The target is FAD synthase: MKTVITFGTFDIFHKGHQSYLEQAKKLGNYLVVVVARDKTVEMVKNQKSVNSEQERIRTIKNNKISDKVILGNLRNKYAAIKKYKPTVIALGYDQKVNLAELKEKLKEFNLQIKIVRMKSYKPEIYKSSKLKDKL

The starting antibody Fv, numbered sequentially along each chain: VH: QVQLVQSGAEVKKPGASVKVSCKAFGYDFEYNFMHWVRQAPGQGLEWVGWIIVISGKTRYAQKFQGRVTMTRDTSISTAYMELSRLRSDDTAVYYCARQNIDNLPKLDSWGQGTMVTVSS VL: DIQMTQSPSSVSASVGDRVTIACQASQYVSKSLNWYQQRPGKAPQLLIYAANKLQSGVPSRFSGSGSGTDFTLTINSLQPEDFATYYCQQFYGHRPTFGGGTKLEIK

Backbone model:
Amino acid sequence: MKTVITFGTFDIFHKGHQSYLEQAKKLGNYLVVVVARDKTVEMVKNQKSVNSEQERIRTIKNNKISDKVILGNLRNKYAAIKKYKPTVIALGYDQKVNLAELKEKLKEFNLQIKIVRMKSYKPEIYKSSKLKDKL
Amino acid sequence: QVQLVQSGAEVKKPGASVKVSCKAFGYDFEYNFMHWVRQAPGQGLEWVGWIIVISGKTRYAQKFQGRVTMTRDTSISTAYMELSRLRSDDTAVYYCARQNIDNLPKLDSWGQGTMVTVSS
Amino acid sequence: DIQMTQSPSSVSASVGDRVTIACQASQYVSKSLNWYQQRPGKAPQLLIYAANKLQSGVPSRFSGSGSGTDFTLTINSLQPEDFATYYCQQFYGHRPTFGGGTKLEIK
């Protein structure tokens, strides 16, 4: 079994999130999605999420791409990695992660895990507009 | 290229309804909130509500609950705000303003405003 | 709802002056506070978001500071185009709210 683990808030689910989960699923045959806790979102993003963690989990489950959907651990953000021992960790293309700390924890857990970044959904649509100076 | 273009000025009698439109250009309409903010003559800014474009979910300021309806039509990249049972203190300029779902919360593009005048 | 209190309500200043505008939230809002500039007859424009981050295209003479409940907007070396009304706005909860505004007038 080739387990992929991925992380996210998934507050307002859209086609970018769907693309992200589909890409992650293709890296293996069992996808674990770790959903950020409400308290974690408030601490990291300086605002409350629109949807509760239970609503966000329900939305991900109803999408039927993932095999397992769990809440993140408030005290140990690496708990899911230790428990599920994935072959691959899938990250968003611009997801901010302390890679040095992550790699140190993987050594500590004696795990050989590939870290892969997903491609952005529709990256060219808005990347180079110069609105005010168009002739 | 990001632009929000609102419908024209409206004059209404008390008790009527008004529906203001806001057409979006130059960005992916679906991955945004559309906010509505009003400003009475000589007064400050007052938040009316928002709609999440992709889902249609709304949130309204308490004083407008039951009188305001926000909708959108993604096929023409247009958001709408309808305010019913108008009274003279609803006279204001109504702005639409966008918030990107994935960015830090900010209203980074505003429409030109729509003057709604409610008078006998 | 979270109430936002701006002070002063108006200020007179000269070109080249330094001006500081205060904004206080009735509850904790972390760094989720924005500042907008509104020139007469125009829509508001975003200046600063997340308390201290400058919006693209905004001159560096504008700066913001604060966290929690107390915030300031500072304009160094005022220019003629800076005479406008300034609004703070909290964006921490699901119902953003604005301060009452500060009108900056030429002396």

Structures and outcomes alike are computed rather than measured, each effect reflecting how a model rates the predicted interface.

## Candidate 1: heavy 52

Heavy Ile52→Leu makes predicted binding weaker. The isoleucine rests against target Ile12, whereas the leucine variant cannot be placed reliably. The side chains are the same size, so the branching probably matters.

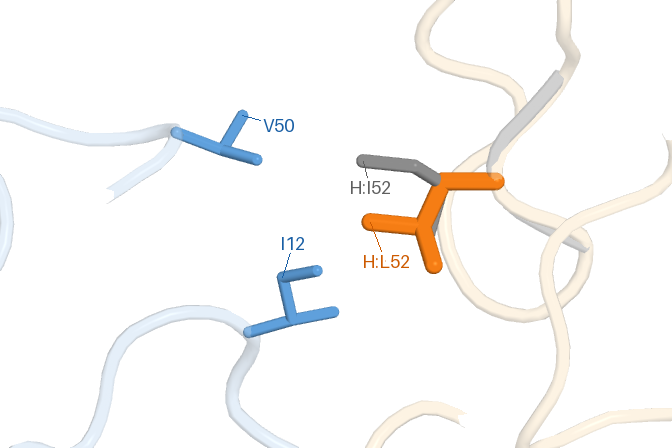
Heavy Ile52→Leu laid onto the parent's pose, with the old side chain gray, the new one orange, and target Ile12 and Val50 blue. Dashes in these pictures mark polar contacts in a single prediction; only those that persist from model to model count as bonds in the text.

## Candidate 2: heavy 103

If heavy Asn103→Arg is applied, binding is predicted to go up. The asparagine has no steady partner, but arginine forms a salt bridge with target Asp133 and a hydrogen bond to the target's Ile125 backbone. Heavy Leu104, heavy Lys106 and light Tyr49 also engage that aspartate, suggesting that the long cation helps recruit a whole patch. This becomes the parent sequence.

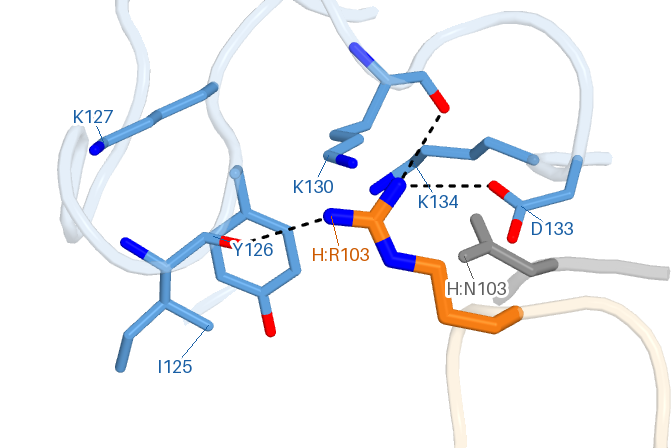
Heavy Asn103→Arg among target residues including Ile125, Tyr126 and Asp133.

## Candidate 3: light 94

With light His94→Ala, the modelled antibody appears to bind just as tightly. The histidine's contacts with target Lys48, Ser49 and Val50 disappear, perhaps offset as heavy Trp50 meets target Val50 and heavy Asp102 pairs backbones with target Leu135. The parent sequence keeps histidine.

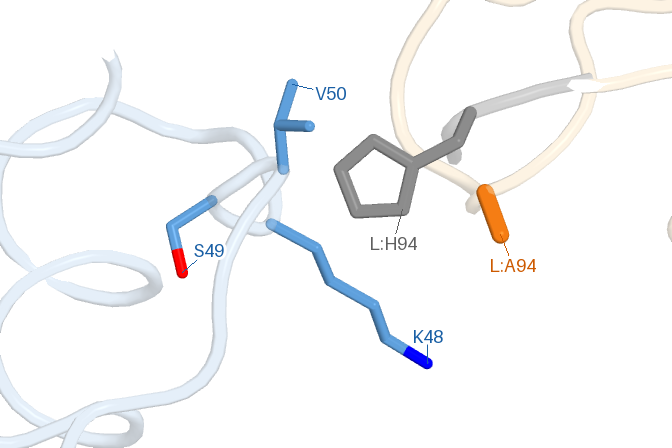
Light His94→Ala beside target Lys48, Ser49 and Val50.

## Candidate 4: heavy 102

It would seem that heavy Asp102→Leu leaves predicted affinity much higher. Aspartate hydrogen-bonds to target His14 and touches target Tyr126. Leucine lies against both rings, and its backbone bonds to that of target Leu135. This aromatic surface probably suits a hydrophobe better than a carboxylate, which is costly to strip of water. The mutation is carried forward.

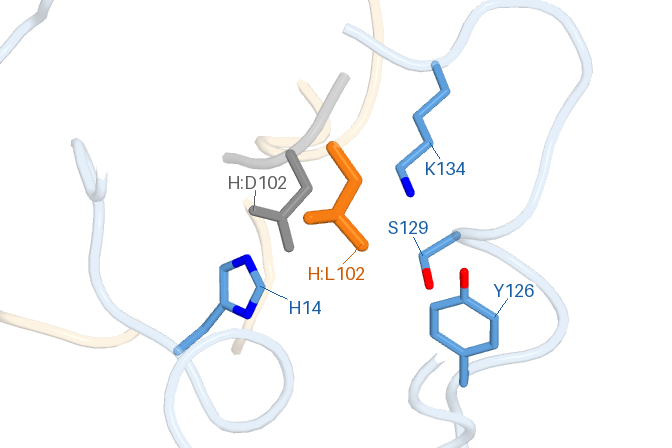
Heavy Asp102→Leu with target His14, Tyr126, Ser129 and Lys134.

## Candidate 5: heavy 106

Basically, heavy Lys106→Ile pushes computed binding downward. Lysine forms a salt bridge with target Asp133, which isoleucine only grazes. Heavy Leu102 and Leu104 also lose their backbone pairing with the target, so the charge may help hold CDR-H3 in register.

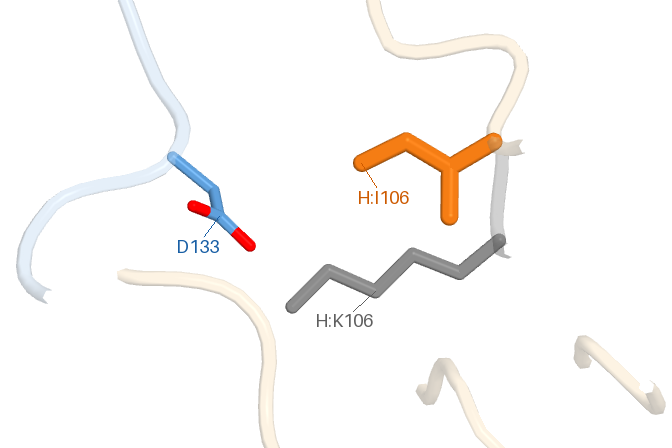
Heavy Lys106→Ile next to target Asp133.

## Candidate 6: light 49

The light Tyr49→Lys variant is one to drop, as it is predicted to bind worse. This framework tyrosine leans on target Asp133. Lysine keeps that contact and bonds to the aspartate's backbone, but forms no salt bridge, and heavy Leu102 and Leu104 lose their backbone pairing with the target. The ring may be the better support.

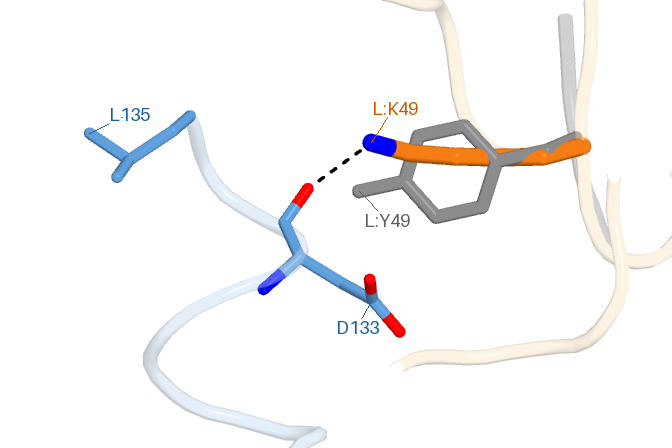
Light Tyr49→Lys with target Asp133 and Leu135.

## Candidate 7: light 92

Light Tyr92→Asn makes predicted binding far weaker. Tyrosine hydrogen-bonds to target Glu42 and stretches across target Asn46, Gln47 and Lys48. With asparagine, no dependable arrangement emerges; presumably it is too small to do both jobs.

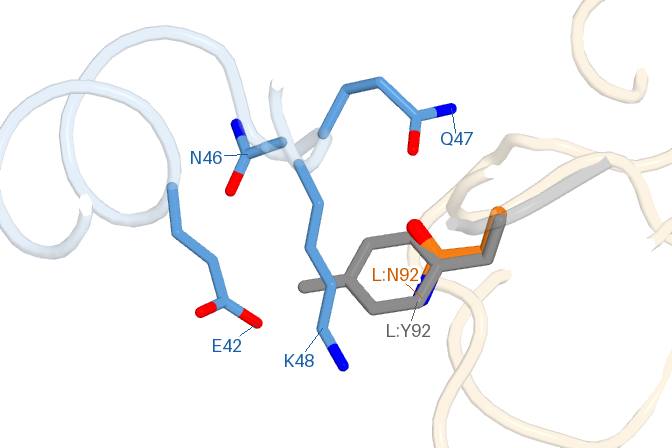
Light Tyr92→Asn laid onto the parent's pose, with target Glu42, Asn46, Gln47 and Lys48.

## Candidate 8: heavy 28 and light 94

If heavy Asp28→Gln and light His94→Gly are applied together, binding is expected to go down. Glutamine settles against target Ile125, which aspartate only brushes. Glycine gives up the histidine's contacts with target Gln47, Lys48 and Val50, and light Phe91 and Gly93 lose backbone bonds to target Gln47. Since alanine is tolerated in an earlier parent, glycine may be loosening the loop, but neither mutation is tested alone.

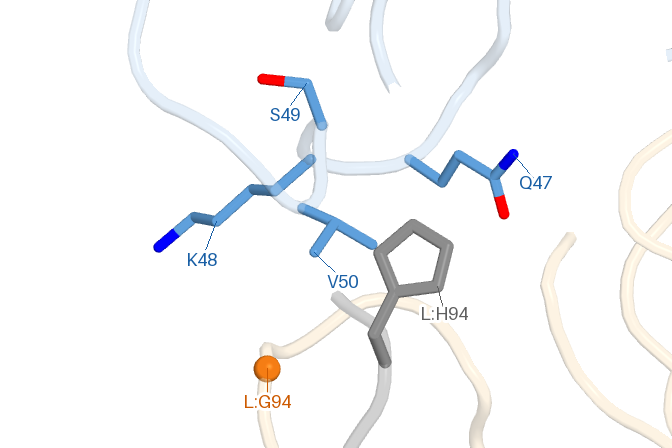
Light His94→Gly along target Gln47, Lys48, Ser49 and Val50.

## Candidate 9: heavy 50

With heavy Trp50→Ile, the modelled antibody appears to bind far less tightly. The indole sits against target Val50, and without it the docking becomes uncertain. Isoleucine is hydrophobic too, so the ring's breadth is probably what counts.

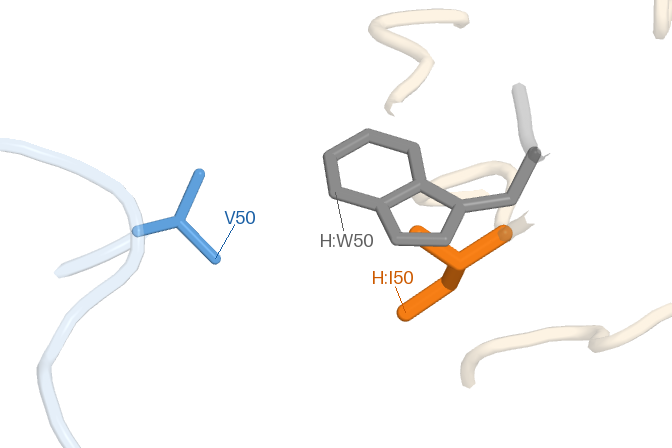
Heavy Trp50→Ile with target Val50.

## Candidate 10: heavy 33

It would seem that heavy Phe33→Tyr leaves computed affinity much lower. Phenylalanine contacts target Ile12 and Val50, while the tyrosine variant finds no convincing fit. The added hydroxyl likely lacks room or a polar partner on this greasy patch.

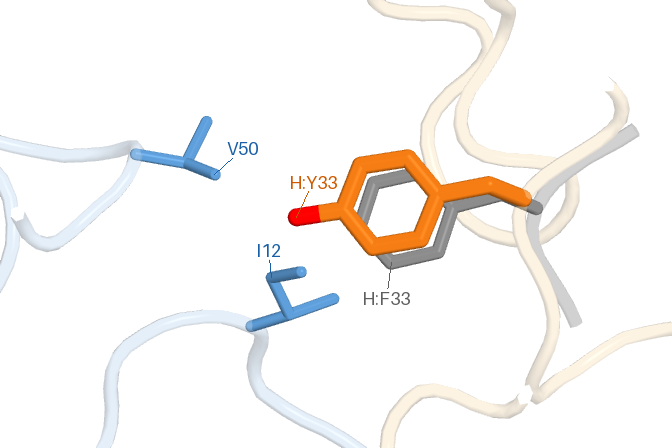
Heavy Phe33→Tyr with target Ile12 and Val50.

## Candidate 11: light 32

Light Ser32→Phe pushes predicted binding downward. Serine's hydrogen bond to target Gln47 gives way to ring contacts with that residue and target Leu135. Other contacts appear, but the losses include the salt bridge from heavy Arg103 to target Asp133, so the bulk may be shifting the interface.

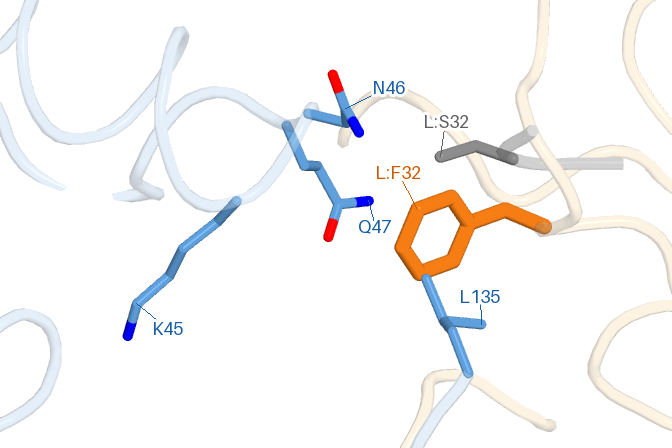
Light Ser32→Phe among target Lys45, Asn46, Gln47 and Leu135.

## Candidate 12: light 91 and 93

The variant with light Phe91→Ile and Gly93→Asp is a keeper, predicted to bind better. Both old residues bond to target Gln47 through their backbones; isoleucine still does, while aspartate merely skims target Gln47 and Lys48. Light Tyr92 gains backbone bonds to those residues, and light Ser30 meets target Asn46. The loop may be better seated, though the credit cannot be divided. Both mutations join the parent sequence.

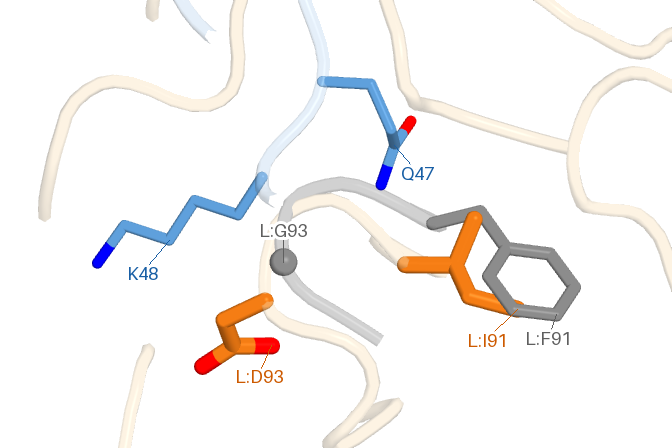
Light Phe91→Ile and Gly93→Asp beside target Gln47 and Lys48.

## Candidate 13: heavy 100

Heavy Asn100→Arg makes modelled binding weaker. Neither residue touches the target consistently, so the contacts do not explain the loss.

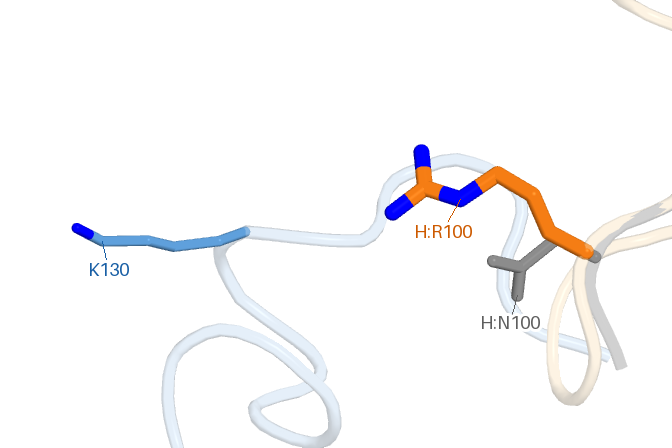
Heavy Asn100→Arg with target Lys130.

## Candidate 14: heavy 57

If heavy Lys57→Phe is applied, binding is predicted to fall sharply. Lysine hydrogen-bonds to target Asn51 and pairs its charge with target Glu55. Phenylalanine's ring can do neither, which may be why the complex cannot be modelled with confidence.

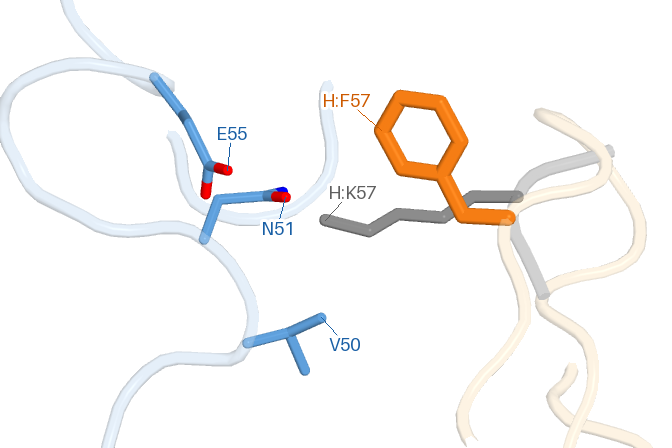
Heavy Lys57→Phe with target Val50, Asn51 and Glu55.

## Candidate 15: heavy 104

With heavy Leu104→Arg, predicted binding appears about as tight as before. Leucine's packing against target Asp133, Lys134 and Leu135 goes, but the backbone pairing with the aspartate survives, suggesting that the main chain matters most here. The parent sequence keeps leucine.

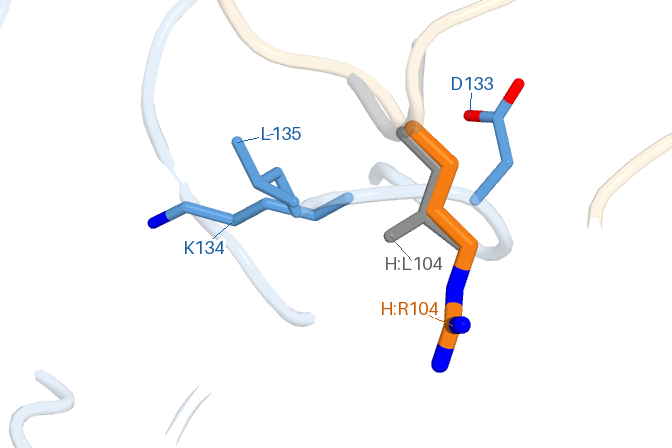
Heavy Leu104→Arg beside target Asp133, Lys134 and Leu135.

## What the target wants

The best design is candidate 12, which carries heavy Asp102→Leu and Asn103→Arg with light Phe91→Ile and Gly93→Asp. It is predicted to bind far better than the start.

Its sequence: VH: QVQLVQSGAEVKKPGASVKVSCKAFGYDFEYNFMHWVRQAPGQGLEWVGWIIVISGKTRYAQKFQGRVTMTRDTSISTAYMELSRLRSDDTAVYYCARQNILRLPKLDSWGQGTMVTVSS VL: DIQMTQSPSSVSASVGDRVTIACQASQYVSKSLNWYQQRPGKAPQLLIYAANKLQSGVPSRFSGSGSGTDFTLTINSLQPEDFATYYCQQIYDHRPTFGGGTKLEIK

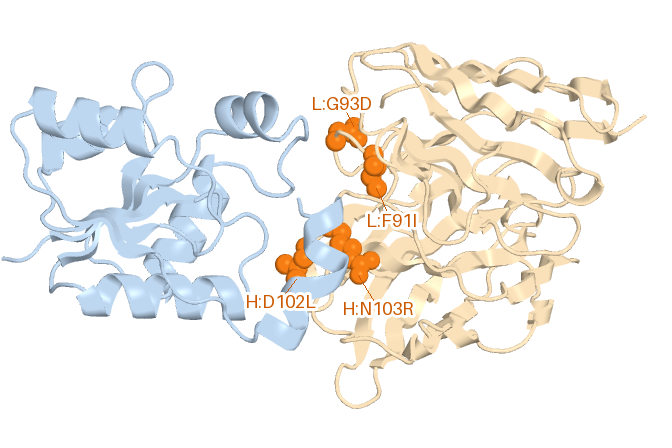
The final complex, with the target pale blue, the antibody pale orange and side chains that differ from the start as orange spheres.

The predictions favor a closely fitted hydrophobic center, with heavy Phe33, Trp50 and Ile52 covering target Ile12 and Val50, and a nonpolar residue like heavy Leu102 against target His14 and Tyr126. Around it, they favor cations with acidic partners: heavy Lys57 for target Glu55, and heavy Arg103 and Lys106 for target Asp133, backed by the ring of light Tyr49. Along target Asn46 to Lys48, they favor a large hydrogen-bonding aromatic at light 92, flanked by light Ile91 and Asp93 as a pair, and a small polar residue at light 32.

Light 94 and heavy 104 each tolerate a substitution, so a contact alone does not make a side chain essential. The predictions argue against even conservative changes at heavy 33 and 52, shrinking heavy Trp50 or light Tyr92, adding bulk at light 32, trading salt bridges for hydrophobes, and counting on a positive charge that forms no salt bridge.